A negatively charged aspartate, set on a helix right beside a phenylalanine, is the landmark of this site on S-adenosylmethionine decarboxylase from Cyanophyceae. The binder is a nanobody of 114 residues. Every complex described here is a computer model, and every binding outcome is a prediction drawn from those models rather than a measurement.

Target sequence: MNIYQCNLSKVRSRDRIVTFLNRLCSEILDMKMYGEPLLERFGQNRPINTGYTIVQLVETSSIVAHFSELNNSVYLEIFSCKPYDPNIVSDFCCNYFEAETVEQYFLERK

Starting nanobody: DVQLQESGGGLVQAGGSLRLSCAASGSTLTDYSVGWWRQAPGKEREFVARISRKGDIFLADSVKGRFTISIDSAENTLALQMNRLKPEDTAVYYCFAIDDRAYWGQGTQVTVSS

Computed backbone of the complex, before any changes:
């Protein structure tokens, strides 16, 4: 999913991103995180790409996101072997980042 | 913060109807994305129905045409009307409200006998 016009203070904050990840996994997806997230800020030499990237393993699944500070945008991918409701995830993400627009792409695998 | 209390569960024969209610306190339901999940024993929880903050209604394919979701703003309650119930609808039904976090009720048991 692509999340636009986000609150920049959340998009560029390590602590706010960690809080987002914890709430997404525990409160929204009900998926147990496996290990610590890989969380790095990249693109300091290429301002259009500046921002955090996260990779979090959850049991048999993964969450990957890129936080664009220049565009106030979040690019989130949830690859899950467990069913989840993408509409609930979109509502949560929109509310958490105070976004104006969310583009959702969902592929169901049964 | 919002507190959620489900009611209206019970035992019903297949083909019957039940109406679940979720009373909210502490906050106004229309400030949240609200809805219902269910979980049968030994199964993962399953989305049932939701109303977005904008008022858009979403139903799981398994309940379309049988279940109706609504908000009573005057009573600050969320309702789930369940018609033509099947044994497969047997589960604990949870009310939820979502803003930048998720809030859950304690659940109410629905049992559909053949």
């Amino acid at each position: 999913m692509n999340i636009y016009q986000c609150n920049l203070s959340k998009v560029r904050s390590r602590d706010r991103i960690v809080t987002f990840l914890n709430r997404l996994c525990s409160e929204i997806l009900d998926m147990k995180m496996y290990g610590e997230p890989l969380l790095e800020r990249f693109g300091q030499n290429r301002p259009i790409n500046t921002g955090y990237t996260i990779v979090q393993l959850v049991e048999t699944s993964s969450i990957v996101a890129h936080f664009s500070e220049l565009n106030n945008s979040v690019y989130l991918e949830i690859f899950s072997c467990k069913p989840y409701d993408p509409n609930i995830v979109s509502d949560f993400c929109c509310n958490y980042f105070e976004a104006e627009t969310v583009e959702q792409y969902f592929l169901e695998r049964k | 913060d919002v507190q959620l209390q489900e009611s209206g569960g019970g035992l019903v024969q297949a083909g019957g109807s039940l109406r679940l209610s979720c009373a909210a306190s502490g906050s106004t339901l229309t400030d949240y994305s609200v809805g219902w999940w269910r979980q049968a024993p030994g199964k993962e929880r399953e989305f049932v129905a939701r109303i977005s903050r904008k008022g858009d209604i979403f139903l799981a394919d398994s309940v379309k045409g049988r279940f109706t979701i609504s908000i009573d703003s005057a009573e600050n309650t969320l309702a789930l009307q369940m018609n033509r119930l099947k044994p497969e609808d047997t589960a604990v039904y949870y009310c939820f409200a979502i803003d930048d976090r998720a809030y859950w009720g304690q659940g109410t048991q629905v049992t559909v006998s053949s």

Residues are numbered sequentially along each chain, not by an antibody scheme. The aspartate is the target's Asp91, which the nanobody's CDR1 and CDR2 loops approach. CDR3 reaches the target's Arg23, Glu27 and a hydrophobic patch of Ile28, Ile88 and Phe92. All mutations are in the binder, and each design is made from and compared with the best so far, the incumbent.

## Design 1: positions 96 and 101

Do F96I and R101Y, both in CDR3, strengthen binding to the target?

Prediction: No, binding gets weaker. In the incumbent, Phe96 rests against the target's Ile88, while Arg101 forms a salt bridge with the target's Glu27 despite lying near the like-charged Arg23. The variant has no reliable modelled pose. It gives up both an aromatic ring and a positive charge, and either loss could matter.

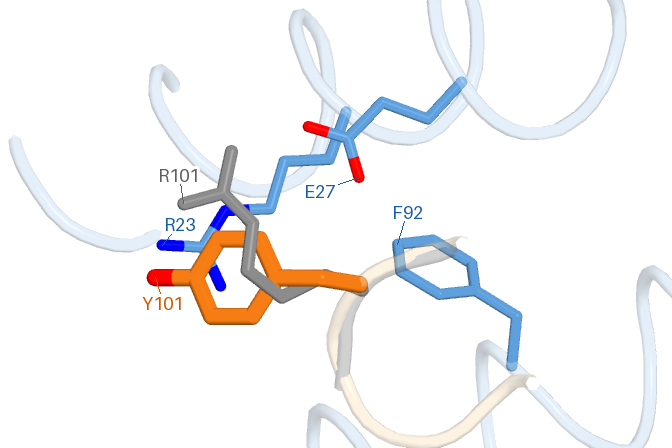
R101Y is laid onto the earlier pose, with the old side chain gray, the new one orange and the target's Arg23, Glu27 and Phe92 blue. Each close-up shows one of several predicted models, with close polar atoms joined by dashes; only those that persist from model to model count as bonds in the text.

## Design 2: positions 98 and 100

Would I98F with D100T be a step backward for this binder?

Prediction: Yes, binding worsens. In CDR3, Ile98 nestles among the target's Ile28, Ile88 and Phe92, and Asp100 pairs with the target's Arg23 and leans on its Tyr96. The variant cannot be placed with confidence. Phenylalanine may crowd the patch, and neutral threonine cannot make a salt bridge.

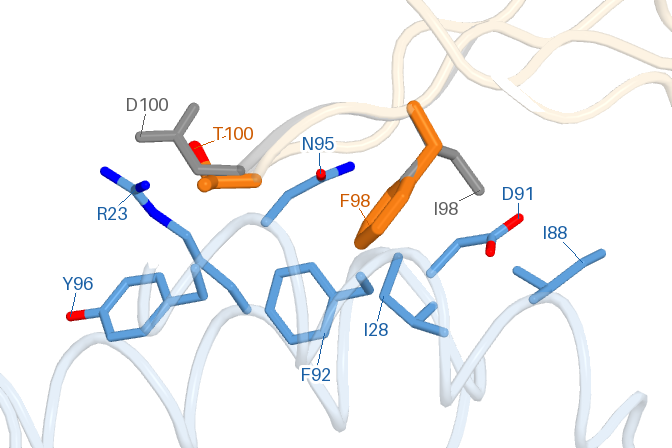
I98F and D100T are overlaid on the earlier pose near the target's Arg23, Ile28, Ile88, Phe92 and Tyr96.

## Design 3: positions 98 and 102

How would I98S and A102R change the interaction with the target?

Prediction: They would weaken it. Serine offers little to the hydrophobic patch that Ile98 covers. Ala102, also in CDR3, touches the target's Glu27 and hydrogen-bonds to it through the backbone. An arginine there could in principle pair with the glutamate, but no dependable pose emerges to show it.

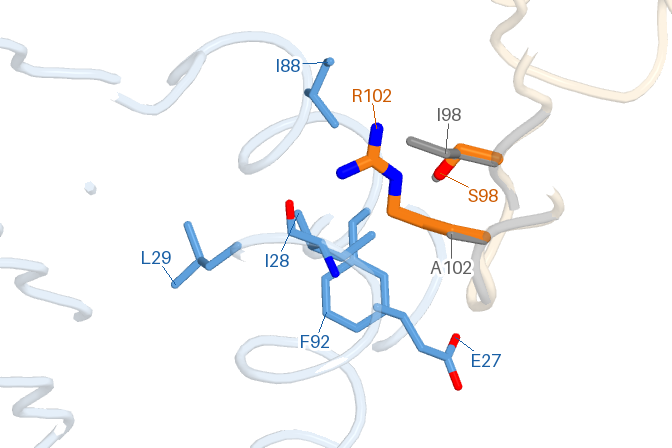
A102R and I98S are overlaid on the earlier pose beside the target's Glu27, Ile28, Ile88 and Phe92.

## Design 4: positions 33 and 58

Should the variant with S33T and F58S be considered a downgrade from the incumbent?

Prediction: No, an upgrade. In CDR1, Thr33 touches and hydrogen-bonds to the target's Asp91 just as Ser33 does. In CDR2, Phe58 only grazes the target's Asn87, and Ser58 makes no lasting contact. Threonine's extra methyl may help, or shedding a little-used ring may, but the contacts do not settle it. Both mutations carry forward.

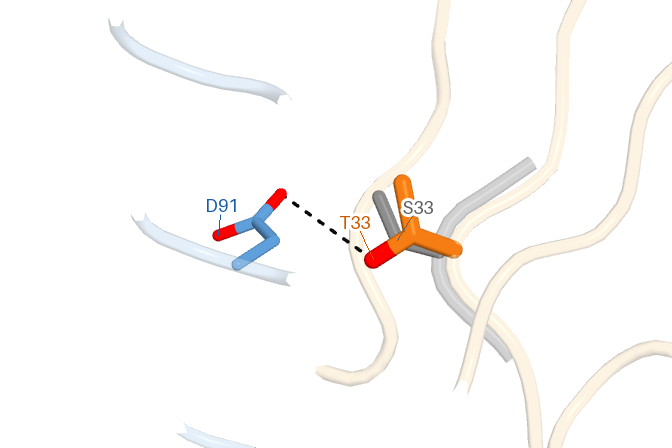
S33T is shown with the target's Asp91.

## Design 5: positions 100 and 101

Should D100L with R101H be considered a gain-of-binding variant?

Prediction: No, it loses a great deal of binding. The binder's Asp100 and Arg101 meet opposite charges on the target, Arg23 and Glu27 respectively. Leucine is uncharged and histidine mostly so, which probably removes both salt bridges at once. The modelled pose is unreliable.

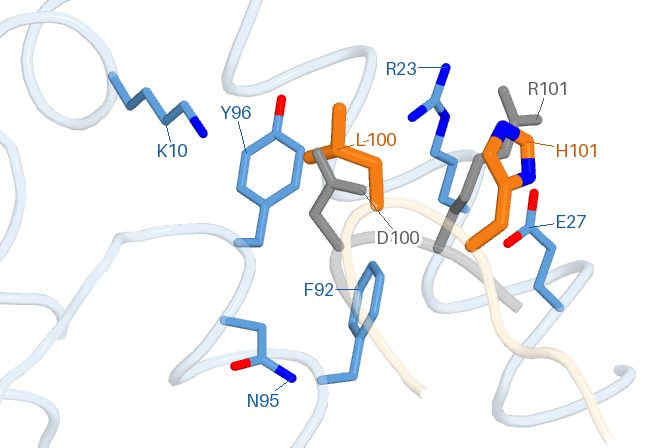
D100L and R101H are shown near the target's Arg23, Glu27, Phe92 and Tyr96.

## Design 6: positions 33 and 98

If a variant with T33S and I98S were built, would it beat the incumbent at binding?

Prediction: Probably not; it would fall far short, with no trustworthy pose. Serine at 33 can still offer a hydroxyl to the target's Asp91, as in the starting design. Replacing Ile98, now lying against the target's Ile28 and Phe92, is the harsher chemical change and the likelier cause, though it is not tested alone.

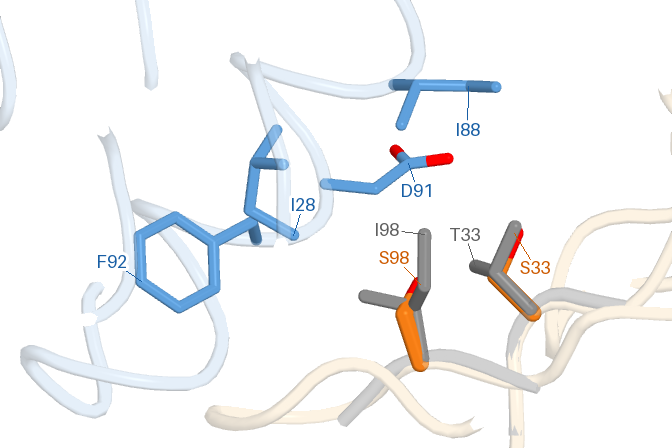
I98S and T33S are overlaid on the earlier pose by the target's Ile28, Ile88, Asp91 and Phe92.

## Design 7: position 100

Does D100S strengthen binding to the target?

Prediction: No, binding gets weaker. Asp100 holds the target's Arg23 through both a salt bridge and a backbone hydrogen bond, and with serine the binder finds no convincing pose. This single mutation shows that the aspartate matters in the model, plausibly because a short neutral side chain cannot replace its charge.

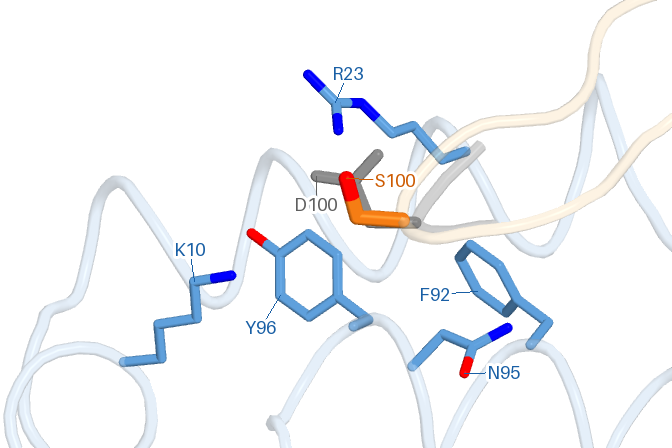
D100S is shown near the target's Arg23, Phe92, Asn95 and Tyr96.

## Design 8: position 99

Would D99L be a step backward for this binder?

Prediction: No, a step forward. Asp99 in CDR3 makes only a backbone hydrogen bond with the target's Asn95, and its charge has no partner on the target. Leu99 packs against that asparagine instead. Exchanging an unpaired charge for a close-fitting nonpolar surface may explain the gain, and Leu99 joins the incumbent.

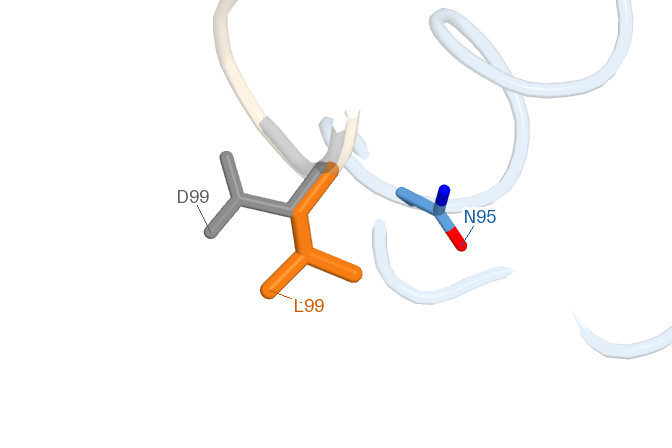
D99L is shown with the target's Asn95.

## Design 9: position 96

How would F96L change the interaction with the target?

Prediction: It would weaken it. Leu96 only brushes the target's Ile88, where Phe96 sits firmly. The binder's Ile98 picks up a contact with Ile88, but framework Phe47 loses one. Hydrogen bonds also vanish between the binder's Thr33 and the target's Asp91, and between framework Arg45 and the target's Ile28 backbone. The smaller side chain seems to let the interface shift.

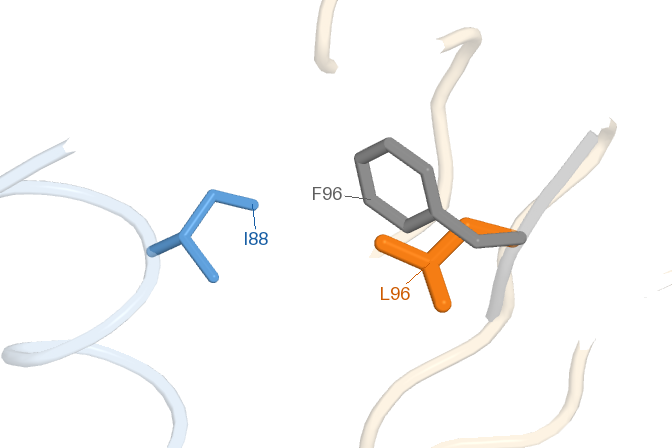
F96L is shown with the target's Ile88.

## Design 10: positions 99 and 100

Is the variant with L99T and D100N a downgrade from the incumbent?

Prediction: Yes, a steep downgrade, and its pose is uncertain. Threonine has less nonpolar surface than Leu99 to lay against the target's Asn95. Asparagine keeps the shape of Asp100 but lacks the charge that pairs with the target's Arg23. The two effects cannot be separated here.

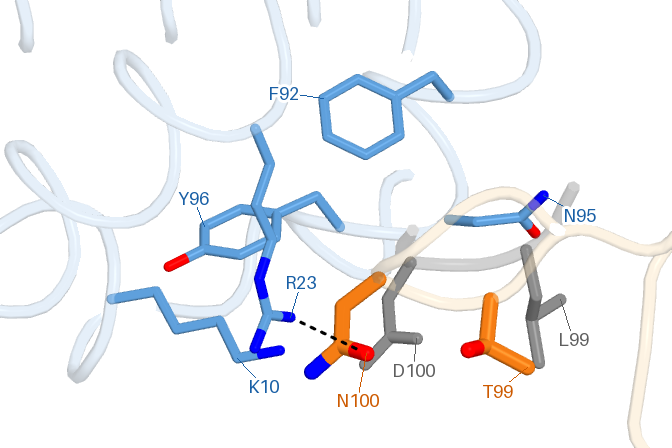
D100N and L99T are shown near the target's Arg23, Asn95 and Tyr96.

## Design 11: positions 52 and 100

Do S52K and D100N make a gain-of-binding variant?

Prediction: No, binding drops sharply. Ser52 in CDR2 just reaches the target's Asp91, so a lysine might find an opposite charge there. Yet the model yields no credible pose, and any such benefit fails to offset the other effects, which include neutralizing the binder's Asp100.

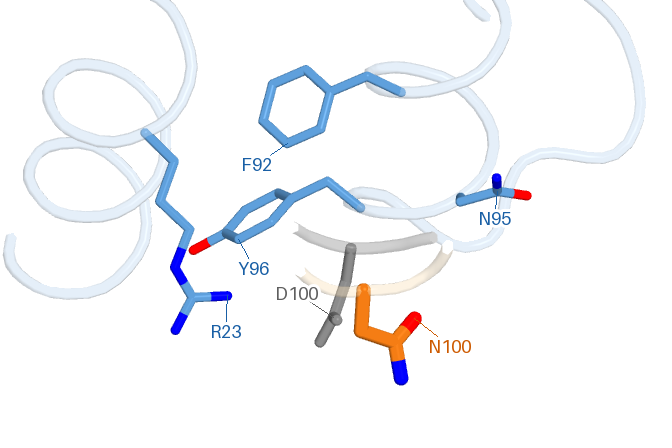
D100N is overlaid on the earlier pose near the target's Arg23, Phe92, Asn95 and Tyr96.

## Design 12: positions 33 and 99

Assuming a variant with T33R and L99D were built, would it outdo the incumbent?

Prediction: Probably not; it would trail by a wide margin. L99D undoes the favorable change beside the target's Asn95. Arginine complements the charge of the target's Asp91, but may be too long for the space where Thr33 makes its hydrogen bond. With no secure pose, that remains conjecture.

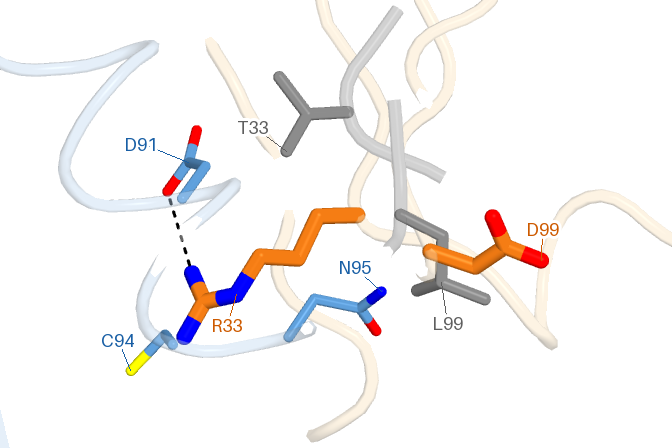
T33R and L99D are shown near the target's Asp91, Cys94 and Asn95.

## Design 13: positions 98 and 100

Do I98Y and D100G strengthen binding to the target?

Prediction: No, binding gets much weaker. Tyrosine brings bulk and a polar hydroxyl to where Ile98 meets the target's Ile28 and Phe92. Glycine removes the side chain that pairs with the target's Arg23 and may loosen the loop. Either could account for the lack of a settled pose.

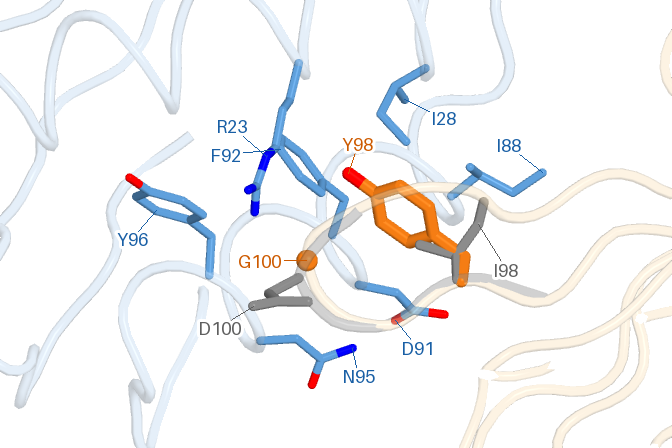
I98Y and D100G are overlaid on the earlier pose by the target's Arg23, Ile28, Phe92 and Tyr96.

## Design 14: position 96

Would F96I on its own be a step backward?

Prediction: Yes, binding worsens greatly. Ile96 keeps no steady contact with the target, where Phe96 reaches Ile88. The binder's Arg45, Ile98 and Trp104 also let go of the target's Ile28 backbone, Phe92 and Glu27, respectively. Together with F96L, this suggests that being hydrophobic is not enough here: the position needs the ring's reach and shape.

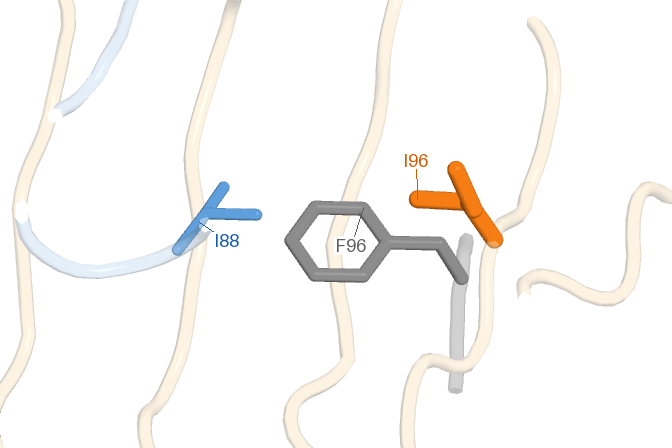
F96I is shown with the target's Ile88.

## Design 15: position 52

How would S52F change the interaction with the target?

Prediction: It would weaken it. Phe52 makes fuller contact with the target's Asp91 than Ser52 does, but a ring cannot donate a conventional hydrogen bond to a carboxylate. Meanwhile the binder's Glu44, Phe47 and Trp104 lose touch with the target's Lys82, Ile88 and Glu27, respectively. The added bulk may nudge the nanobody out of position.

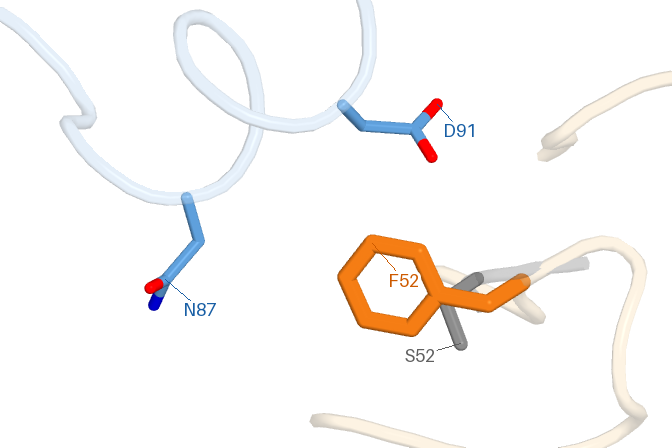
S52F is shown with the target's Asn87 and Asp91.

## Design 16: position 101

Should the R101S variant be considered a downgrade from the incumbent?

Prediction: Yes, a large one. Ser101 still touches the target's Arg23 and avoids the like-charge encounter, but makes only a hydrogen bond to the target's Glu27 in place of a salt bridge. The binder's Asp100 loses its salt bridge to Arg23 too.

New bonds elsewhere, including a salt bridge from the binder's Arg50 to the target's Asp91, do not compensate. Arg101 appears to support both charge pairs on this loop.

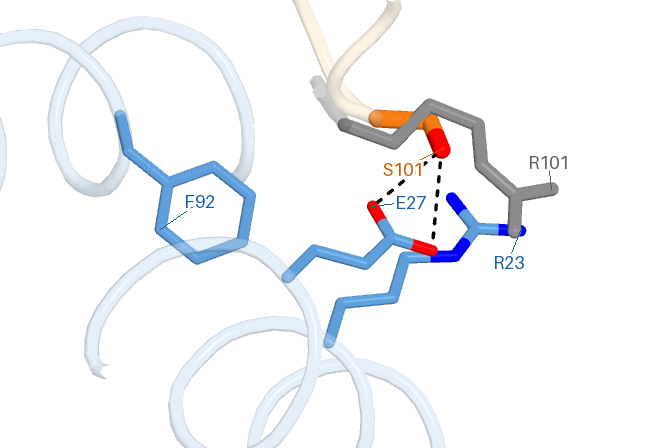
R101S is shown with the target's Arg23, Glu27 and Phe92.

## Design 17: positions 52 and 100

Should S52T with D100N be considered a gain-of-binding variant?

Prediction: No, it loses binding heavily and has no well-defined pose. Threonine is a mild change at the edge of the target's Asp91. All three designs containing D100N fare much worse, whatever the accompanying mutation, which points toward the missing charge opposite the target's Arg23.

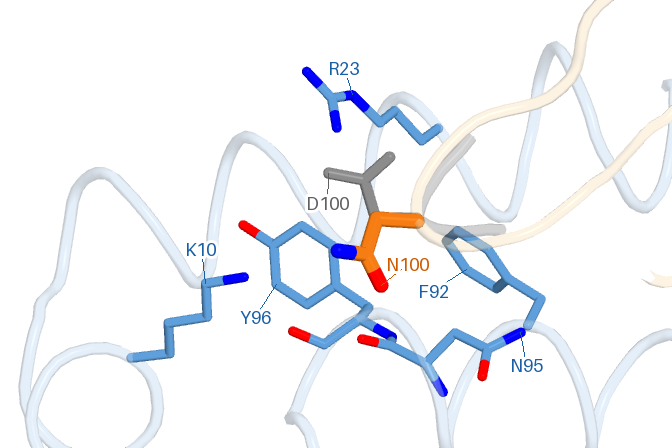
D100N is overlaid on the earlier pose near the target's Arg23, Asn95 and Tyr96.

## Design 18: positions 52 and 102

If a variant with S52N and A102L were built, would it beat the incumbent at binding?

Prediction: Most likely, yes. Asn52 packs against the target's Asp91 and hydrogen-bonds to it, where Ser52 scarcely reaches. Leu102 preserves both of alanine's contacts with the target's Glu27.

The binder's Thr33 moves its hydrogen bond from Asp91 to the target's Asn95, which also gains one from the binder's Ile98 backbone. The binder's Arg50 forms a salt bridge with Asp91, while its Glu44 and Asp100 part from the target's Lys82 and Tyr96. The richer polar network may explain the gain, though neither mutation can be credited alone. Both are kept.

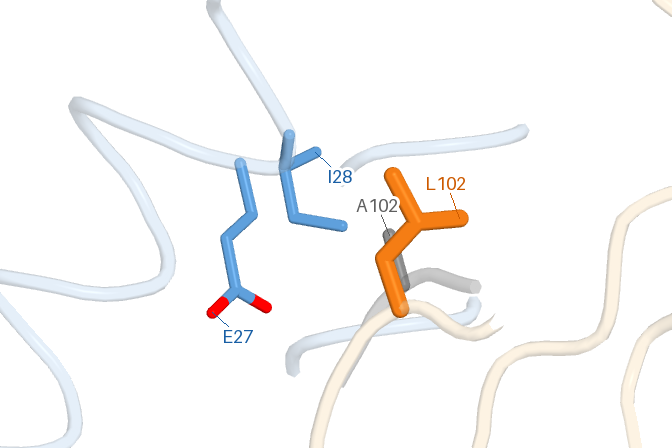
A102L is shown with the target's Glu27 and Ile28.

## The resulting nanobody

Design 18 is the best overall. It carries S33T, S52N, F58S, D99L and A102L, has a confidently modelled interface, and is predicted to bind far better than the starting nanobody.

Final sequence: DVQLQESGGGLVQAGGSLRLSCAASGSTLTDYTVGWWRQAPGKEREFVARINRKGDISLADSVKGRFTISIDSAENTLALQMNRLKPEDTAVYYCFAILDRLYWGQGTQVTVSS

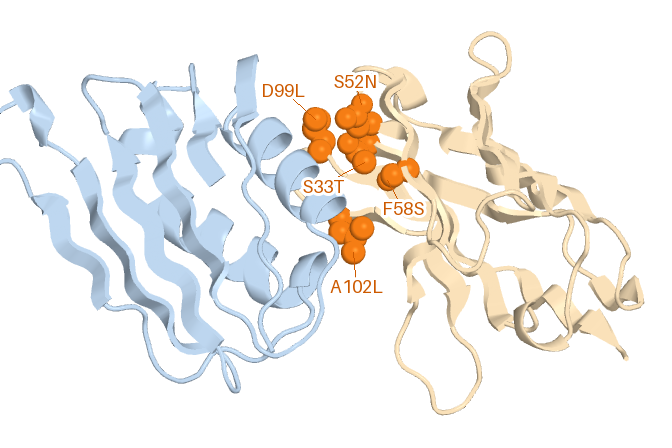
The whole final complex shows the target in pale blue and the binder in pale orange, with side chains that differ from the start as orange spheres.

## What this target wants

The predictions favor a matched pair of charges in CDR3: Asp100 facing the target's Arg23, and Arg101 facing its Glu27. They also favor Phe96 against the target's Ile88, and a nonpolar Leu99 against its Asn95. Ile98 appears well suited to the target's Ile28 and Phe92, although it is never replaced alone.

Around the target's Asp91 and Asn95, the favored design uses compact hydrogen-bonding side chains, Thr33 and Asn52, backed by Arg50 and Arg53. Position 102 accommodates leucine while keeping its backbone bond to the target's Glu27, and position 58 can do without its ring.

The models argue against neutralizing binder position 100 or 101, swapping Phe96 for leucine or isoleucine, and placing phenylalanine at 52. More tentatively, they disfavor serine or an aromatic ring at 98, and arginine at 33.